Researcher: The target is a transposase IS30-like HTH domain-containing protein from Agathobacter, possibly just one domain: MYISRKYKTVTYENRCQIQEMLKNNKSITIMEVAEKMKFEYSTIYREIRRGTNEDGVYDAQYAQKQYEISMNNRGRKERVLDKNTAMYKFLRQKLIDECVSPQTALDELKKSGIKTDEQYPSKALLYRMMRRGDFE

The starting nanobody, numbered sequentially rather than by an antibody scheme, is: EVQLVESGGGLVQPGGSLRLSCAASDYTFDEYNMGWYRQAPGKGREFVAAIYINGNTKYADSVKGRFTISRDNSKNTVYLQMNSLRAEDTAVYYCAARYYMSPEPLYWGQGTQVTVSS

The predicted pose of the binder on its target:
Amino acid sequence: MYISRKYKTVTYENRCQIQEMLKNNKSITIMEVAEKMKFEYSTIYREIRRGTNEDGVYDAQYAQKQYEISMNNRGRKERVLDKNTAMYKFLRQKLIDECVSPQTALDELKKSGIKTDEQYPSKALLYRMMRRGDFE
Amino acid sequence: EVQLVESGGGLVQPGGSLRLSCAASDYTFDEYNMGWYRQAPGKGREFVAAIYINGNTKYADSVKGRFTISRDNSKNTVYLQMNSLRAEDTAVYYCAARYYMSPEPLYWGQGTQVTVSS
């Protein structure tokens, strides 16, 4: 009977082992890697996506860099958009008044030519803002 | 075993557009790197475009800016939007799938003909 789960972090040493497995067996599946490494399938799936470089190849050093970037972003405070900007007002109109999806709103924002001093929000942030009522 | 079925080929005038589709039969479609290759008469098969497991893309220099690859994992489908078509784009276009780290595709579609002719 399993009562608790332990989550393991993929280390750089693990990434090197994954890279070697993939090089040695071009037909190995994500499930097989997960079984051999004793990780959950979803952990290896996310790791392969993280470590896929511009040539479509898993690279342990590239994966490690992407992981480190991700860890820095996770530690940042939850972003809040400035309600007094054209970007916020555009997004509110699309999401609330026109009821388009966050992805559609972002695509239209890109085409709008609206200048902004802020980085465009992610789709995930927009969903969280909608749940929080930030566009009321 | 993965089955890949291309569609959307046809005859088009120079400067025209076509959109190719490739439907996959595999419920693990989202684990594959997907690509398009083409073969003109008397020539070898050449790379056109790829879209990876993480959504990153790569294009042959000859098609950059004119072709766009995309995928919809909910429909197990990869697309190739081809704009500003030229006579030299005439070929049989093949959809291909490969596992991660594999240097070559493991599965190929049967191909769809694209003909660019005035």

How does it sit?

Modeller: Every structure and every gain, loss or tie here is computed, not measured. CDR1 meets target Ile30 and Tyr41. CDR2 lies along the helix bearing Tyr45, Ile48 and Arg49 and the following loop, Thr52 to Gly56. CDR3 reaches target Leu22, Ser27 and Tyr58.

Researcher: The first candidate has Y100S and M101Q in CDR3. Tyr100 touches target Leu22, Ile48 and Tyr58; Met101 touches Leu22, Lys23, Val57 and Tyr58. Which way does affinity shift?

Modeller: Upward, by prediction, so this becomes the template, the design later mutations build on. Ser100 hydrogen-bonds to target Thr52 and pairs backbones with Tyr58, while Gln101 bonds to the backbone of Lys26 and Ile28. A smaller residue at 100 may let the loop settle closer.

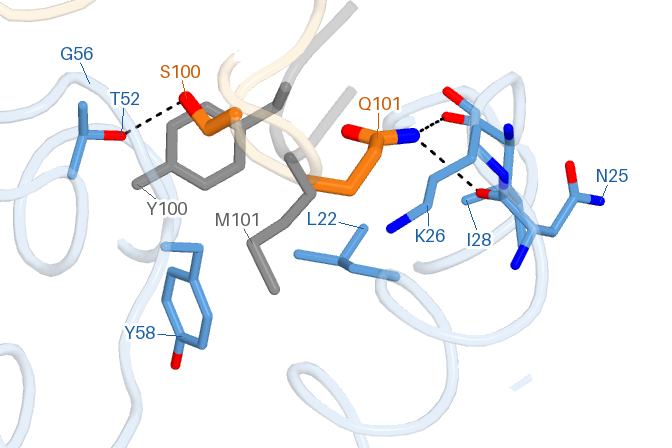
Y100S and M101Q near target Leu22, Thr52 and Tyr58, with old side chains gray, new ones orange and target residues blue. Here and below, any dashes link polar atoms that lie close in one sampled model; the text follows the consensus of the predictions, so the two can differ.

Researcher: Next are Q101Y and P103G. Gln101 has those bonds and touches target Leu22 and Lys26; Pro103 touches Val57. How does this rank?

Modeller: Above the template in predicted binding, and both mutations carry forward. Tyr101 rests against target Lys26, while Gly103 makes no lasting contact. Glycine might relax the loop, but the contacts don't explain the gain.

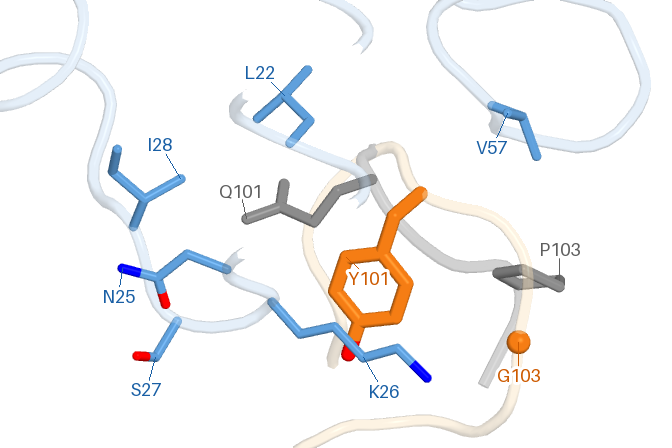
Q101Y and P103G near target Leu22, Lys26 and Val57.

Researcher: Do I53L and L106Y raise, lower or preserve binding? In CDR2, Ile53 nestles against target Tyr45, Ile48, Arg49 and Thr52; in CDR3, Leu106 touches Ser27.

Modeller: They lower predicted binding sharply. Leu53 loses target Tyr45, while Tyr106 still touches Ser27. Isoleucine's branching may fit the helix better, though either mutation could be responsible.

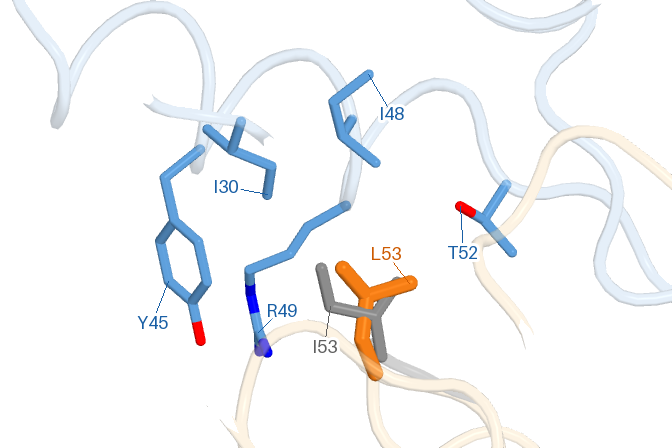
I53L near target Tyr45, Ile48 and Arg49.

Researcher: How would you categorise I53S with N54Y? Ile53 has those helix contacts, and Asn54 hydrogen-bonds to the backbone of target Arg49 and Thr52.

Modeller: Strongly affinity-reducing, as modelled, with no reliable placement of the nanobody. Serine probably offers too little hydrophobic surface, and tyrosine cannot copy asparagine's short amide.

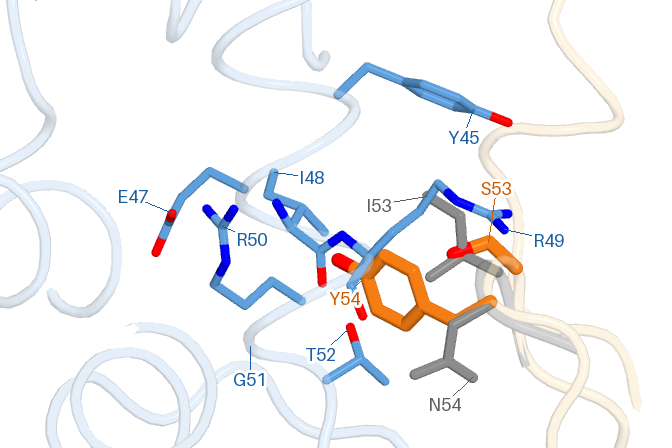
I53S and N54Y, overlaid on the template's pose, near target Tyr45, Arg49 and Thr52.

Researcher: Where do N54G and Y101F send affinity? Asn54 makes those backbone bonds, and Tyr101 touches target Lys26.

Modeller: Steeply downward, in the prediction, and the binding position is uncertain. Phenylalanine drops only a hydroxyl, so I suspect the missing Asn54 amide more.

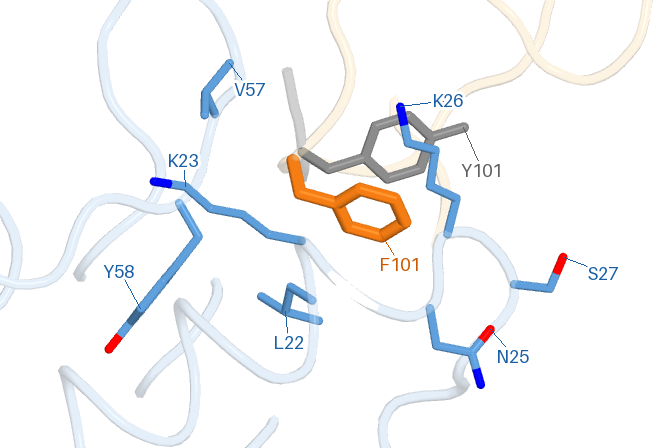
Y101F near target Leu22 and Lys26.

Researcher: How do R98N and Y101E rank? In CDR3, Arg98 bonds to the backbone of target Asp55 and Gly56, and Tyr101 lies against Lys26.

Modeller: Far below the template in predicted binding. Glu101 touches target Lys23 and Lys26, but Asn98 disengages and Ser100 loses Val57 and Tyr58. Arginine's long reach may hold CDR3 against this loop.

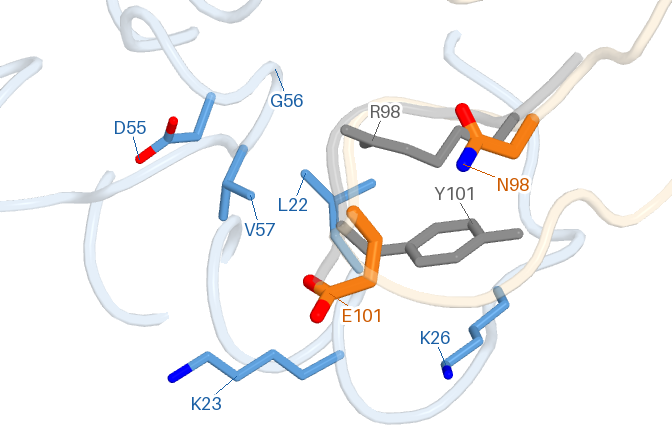
R98N and Y101E near target Lys26, Asp55 and Gly56.

Researcher: What do D30E and N54Y do to binding? Asp30 in CDR1 only grazes target Tyr45; Asn54 bonds to Arg49 and Thr52.

Modeller: They lower it greatly, by prediction, and no dependable pose emerges. Every candidate replacing Asn54 shares this result, which implicates its amide, although each carries another mutation.

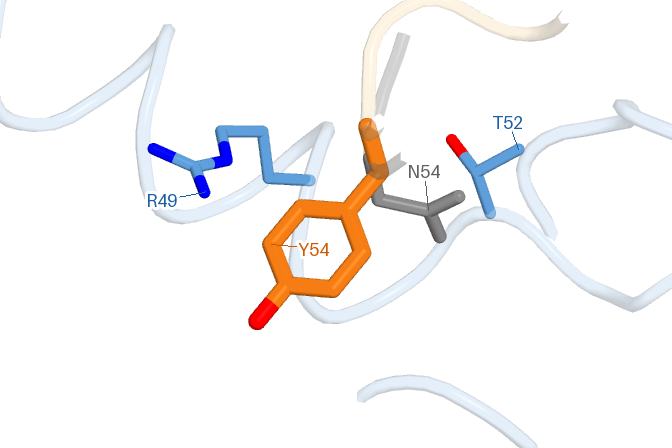
N54Y near target Arg49 and Thr52.

Researcher: Which category fits Y52L and K58P in CDR2? Tyr52 covers target Thr52 and Glu54 to Gly56, bonding to the Glu54 backbone. Lys58 forms a salt bridge with Asp55.

Modeller: Affinity-reducing, as computed. Leu52 keeps only target Gly56, Pro58 loses the bridge, and Arg98 releases Asp55. Tyr101 gains Leu22 and Ile28, apparently too little to offset the loosened hold on the acidic loop.

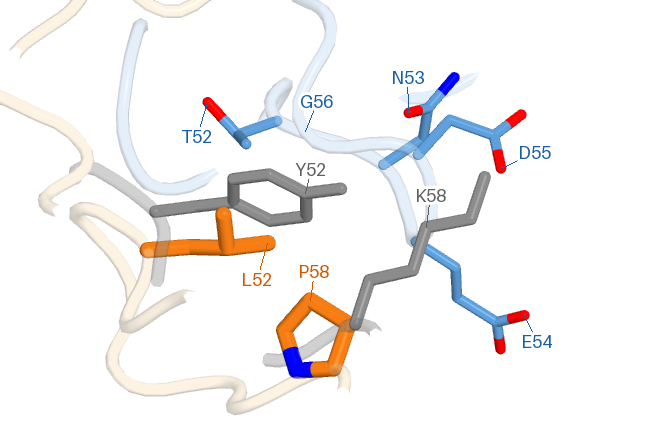
Y52L and K58P near target Glu54, Asp55 and Gly56.

Researcher: Which direction for Y99R and S100H? Tyr99 in CDR3 touches target Ser27 and Thr29; Ser100 bonds to Thr52 and Tyr58.

Modeller: Neither; predicted affinity is about unchanged, and the template stays. Arg99 keeps the same partners, while His100 loses serine's bonds and only brushes the target. A gain could be masking a loss.

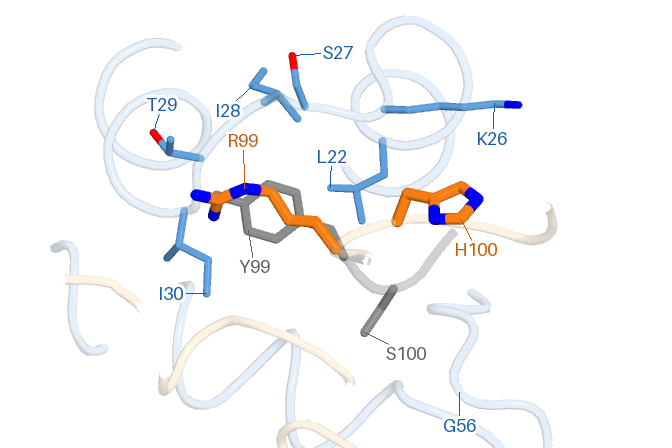
Y99R and S100H near target Leu22, Ser27 and Thr29.

Researcher: Where do R98T and S100T rank? Arg98 holds the backbone of target Asp55 and Gly56, and Ser100 holds Thr52 and Tyr58.

Modeller: Below the template in modelled binding. Thr98 has no stable contact, and Thr100 merely skims target Leu22 and Gly56. Threonine is probably too short at 98, and keeping a hydroxyl at 100 doesn't preserve the bonds.

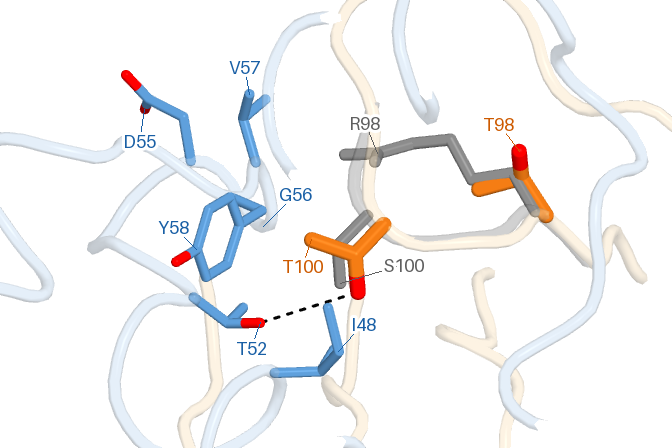
R98T and S100T near target Thr52, Asp55 and Tyr58.

Researcher: How do N56G and Y99R affect binding? Asn56 in CDR2 has no regular partner, and Tyr99 touches target Ser27 and Thr29.

Modeller: They raise predicted binding, giving a new template. Arg99 hydrogen-bonds to the backbone of target Ser27 and Ile28, and Glu31 gains a bond to the Ile30 backbone. Arginine suits exposed carbonyls, though binder Gly56, still without contacts, could help indirectly.

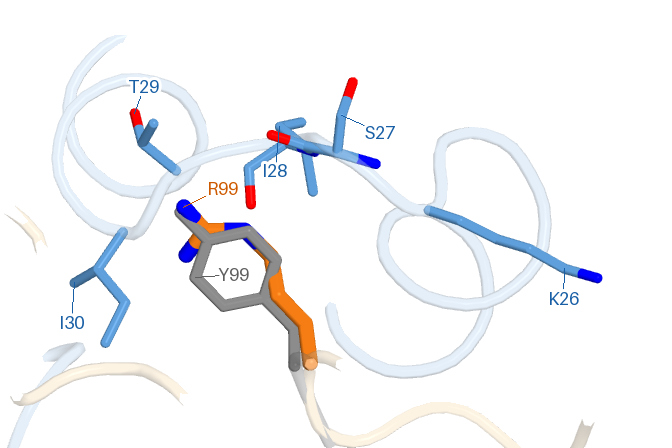
Y99R near target Ser27, Ile28 and Thr29.

Researcher: How would you classify S100R with S102R? Ser100 bonds to target Thr52 and Tyr58, and nearby Ser102 touches Val57.

Modeller: Strongly affinity-reducing, by prediction. Arg102 forms a salt bridge with target Asp55, and Arg100 bonds to the Ile28 backbone. However, the Thr52 bond goes, Arg98 loses its bond to Gly56, and Arg99 its bond to Ile28. The added arginines may compete with the existing ones.

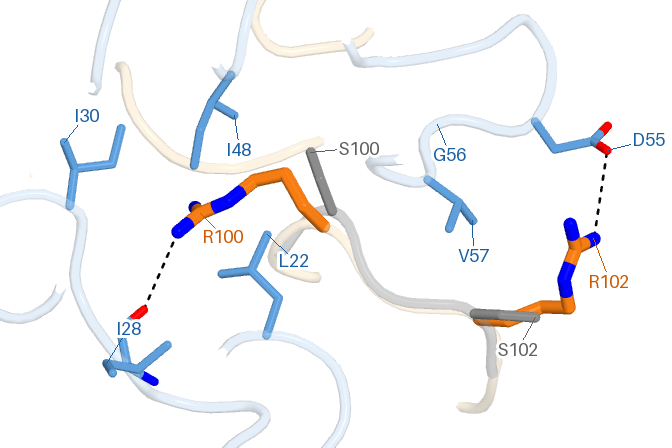
S100R and S102R near target Ile28, Asp55 and Val57.

Researcher: Which way with Y101E and L106N? Tyr101 touches target Lys26, and Leu106 touches Lys26 and Ser27.

Modeller: Downward, as predicted, despite a salt bridge from Glu101 to target Lys26. Asn106 makes only faint contact, and Arg99 loses its Ser27 bond. An exposed charge pair may not repay the lost nonpolar cover.

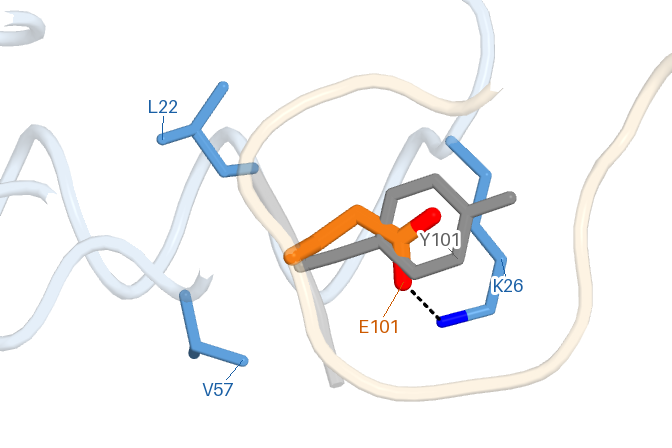
Y101E near target Leu22 and Lys26.

Researcher: How do D30T and E31K compare with the template? In CDR1, Asp30 grazes target Tyr41 and Tyr45, while Glu31 bonds to Tyr41 and the Ile30 backbone.

Modeller: Far below it in predicted binding, with no trustworthy pose. Lysine cannot accept hydrogen bonds as glutamate does, a plausible cause alongside the lost negative charges.

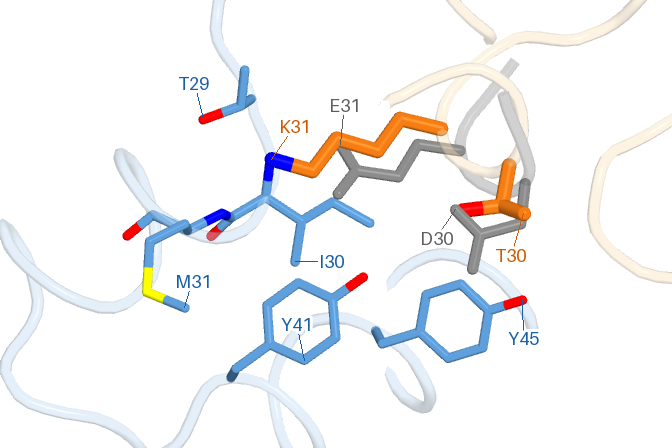
D30T and E31K, overlaid on the template's pose, near target Ile30, Tyr41 and Tyr45.

Researcher: Do E31Y and L106S raise, lower or preserve binding? Glu31 holds target Ile30 and Tyr41; Leu106 touches Lys26 and Ser27.

Modeller: They lower it substantially in the prediction. Tyr31 bonds to target Tyr41 but loses Ile30, Ser106 loses contact, and Arg99 slips at Ser27 and Ile28. Both mutations may loosen the hold on this stretch.

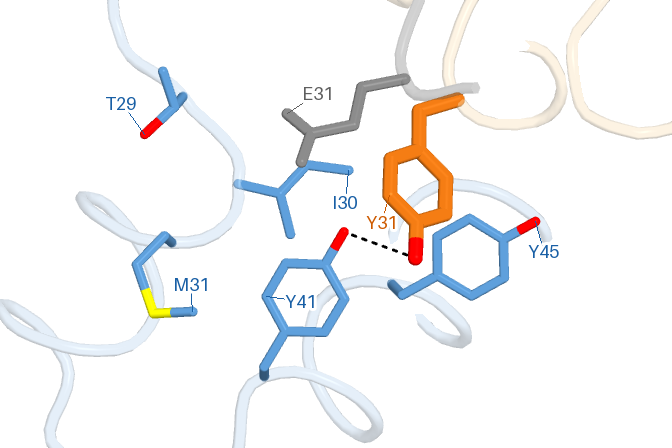
E31Y near target Ile30 and Tyr41.

Researcher: Which design is best overall?

Modeller: The one carrying N56G, Y99R, Y100S, M101Y and P103G, with a confidently modelled interface and predicted binding far above the start: EVQLVESGGGLVQPGGSLRLSCAASDYTFDEYNMGWYRQAPGKGREFVAAIYINGGTKYADSVKGRFTISRDNSKNTVYLQMNSLRAEDTAVYYCAARRSYSGEPLYWGQGTQVTVSS

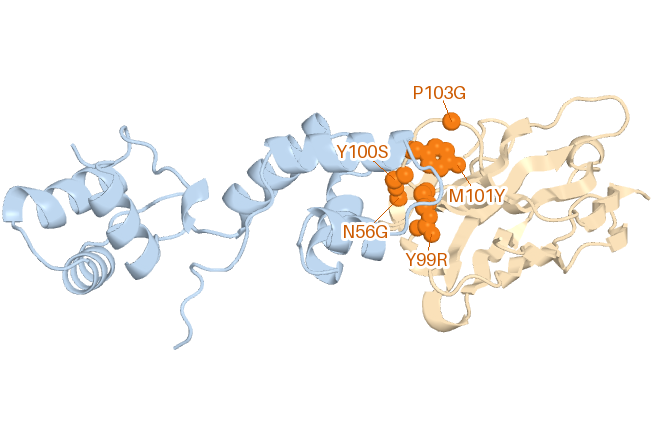
The final complex, with the target pale blue, the binder pale orange and changed side chains as orange spheres.

Researcher: What does this target want from a binder?

Modeller: The predictions favor hydrogen bonds to its exposed backbone: a carboxylate at binder position 31 for target Ile30, an amide at 54 for Arg49 and Thr52, and arginines at 98 for Asp55 and Gly56 and at 99 for Ser27 and Ile28. They also favor binder Ile53 against the helix, Tyr52 and Lys58 at the acidic loop, a small Ser100 beside target Tyr58, and Tyr101 and Leu106 over target Lys26.

Since mutations come in pairs, individual roles remain inferences. The predictions argue against replacing binder Asn54 or Glu31, shortening Arg98, crowding CDR3 with further arginines, or trading established contacts for a new salt bridge.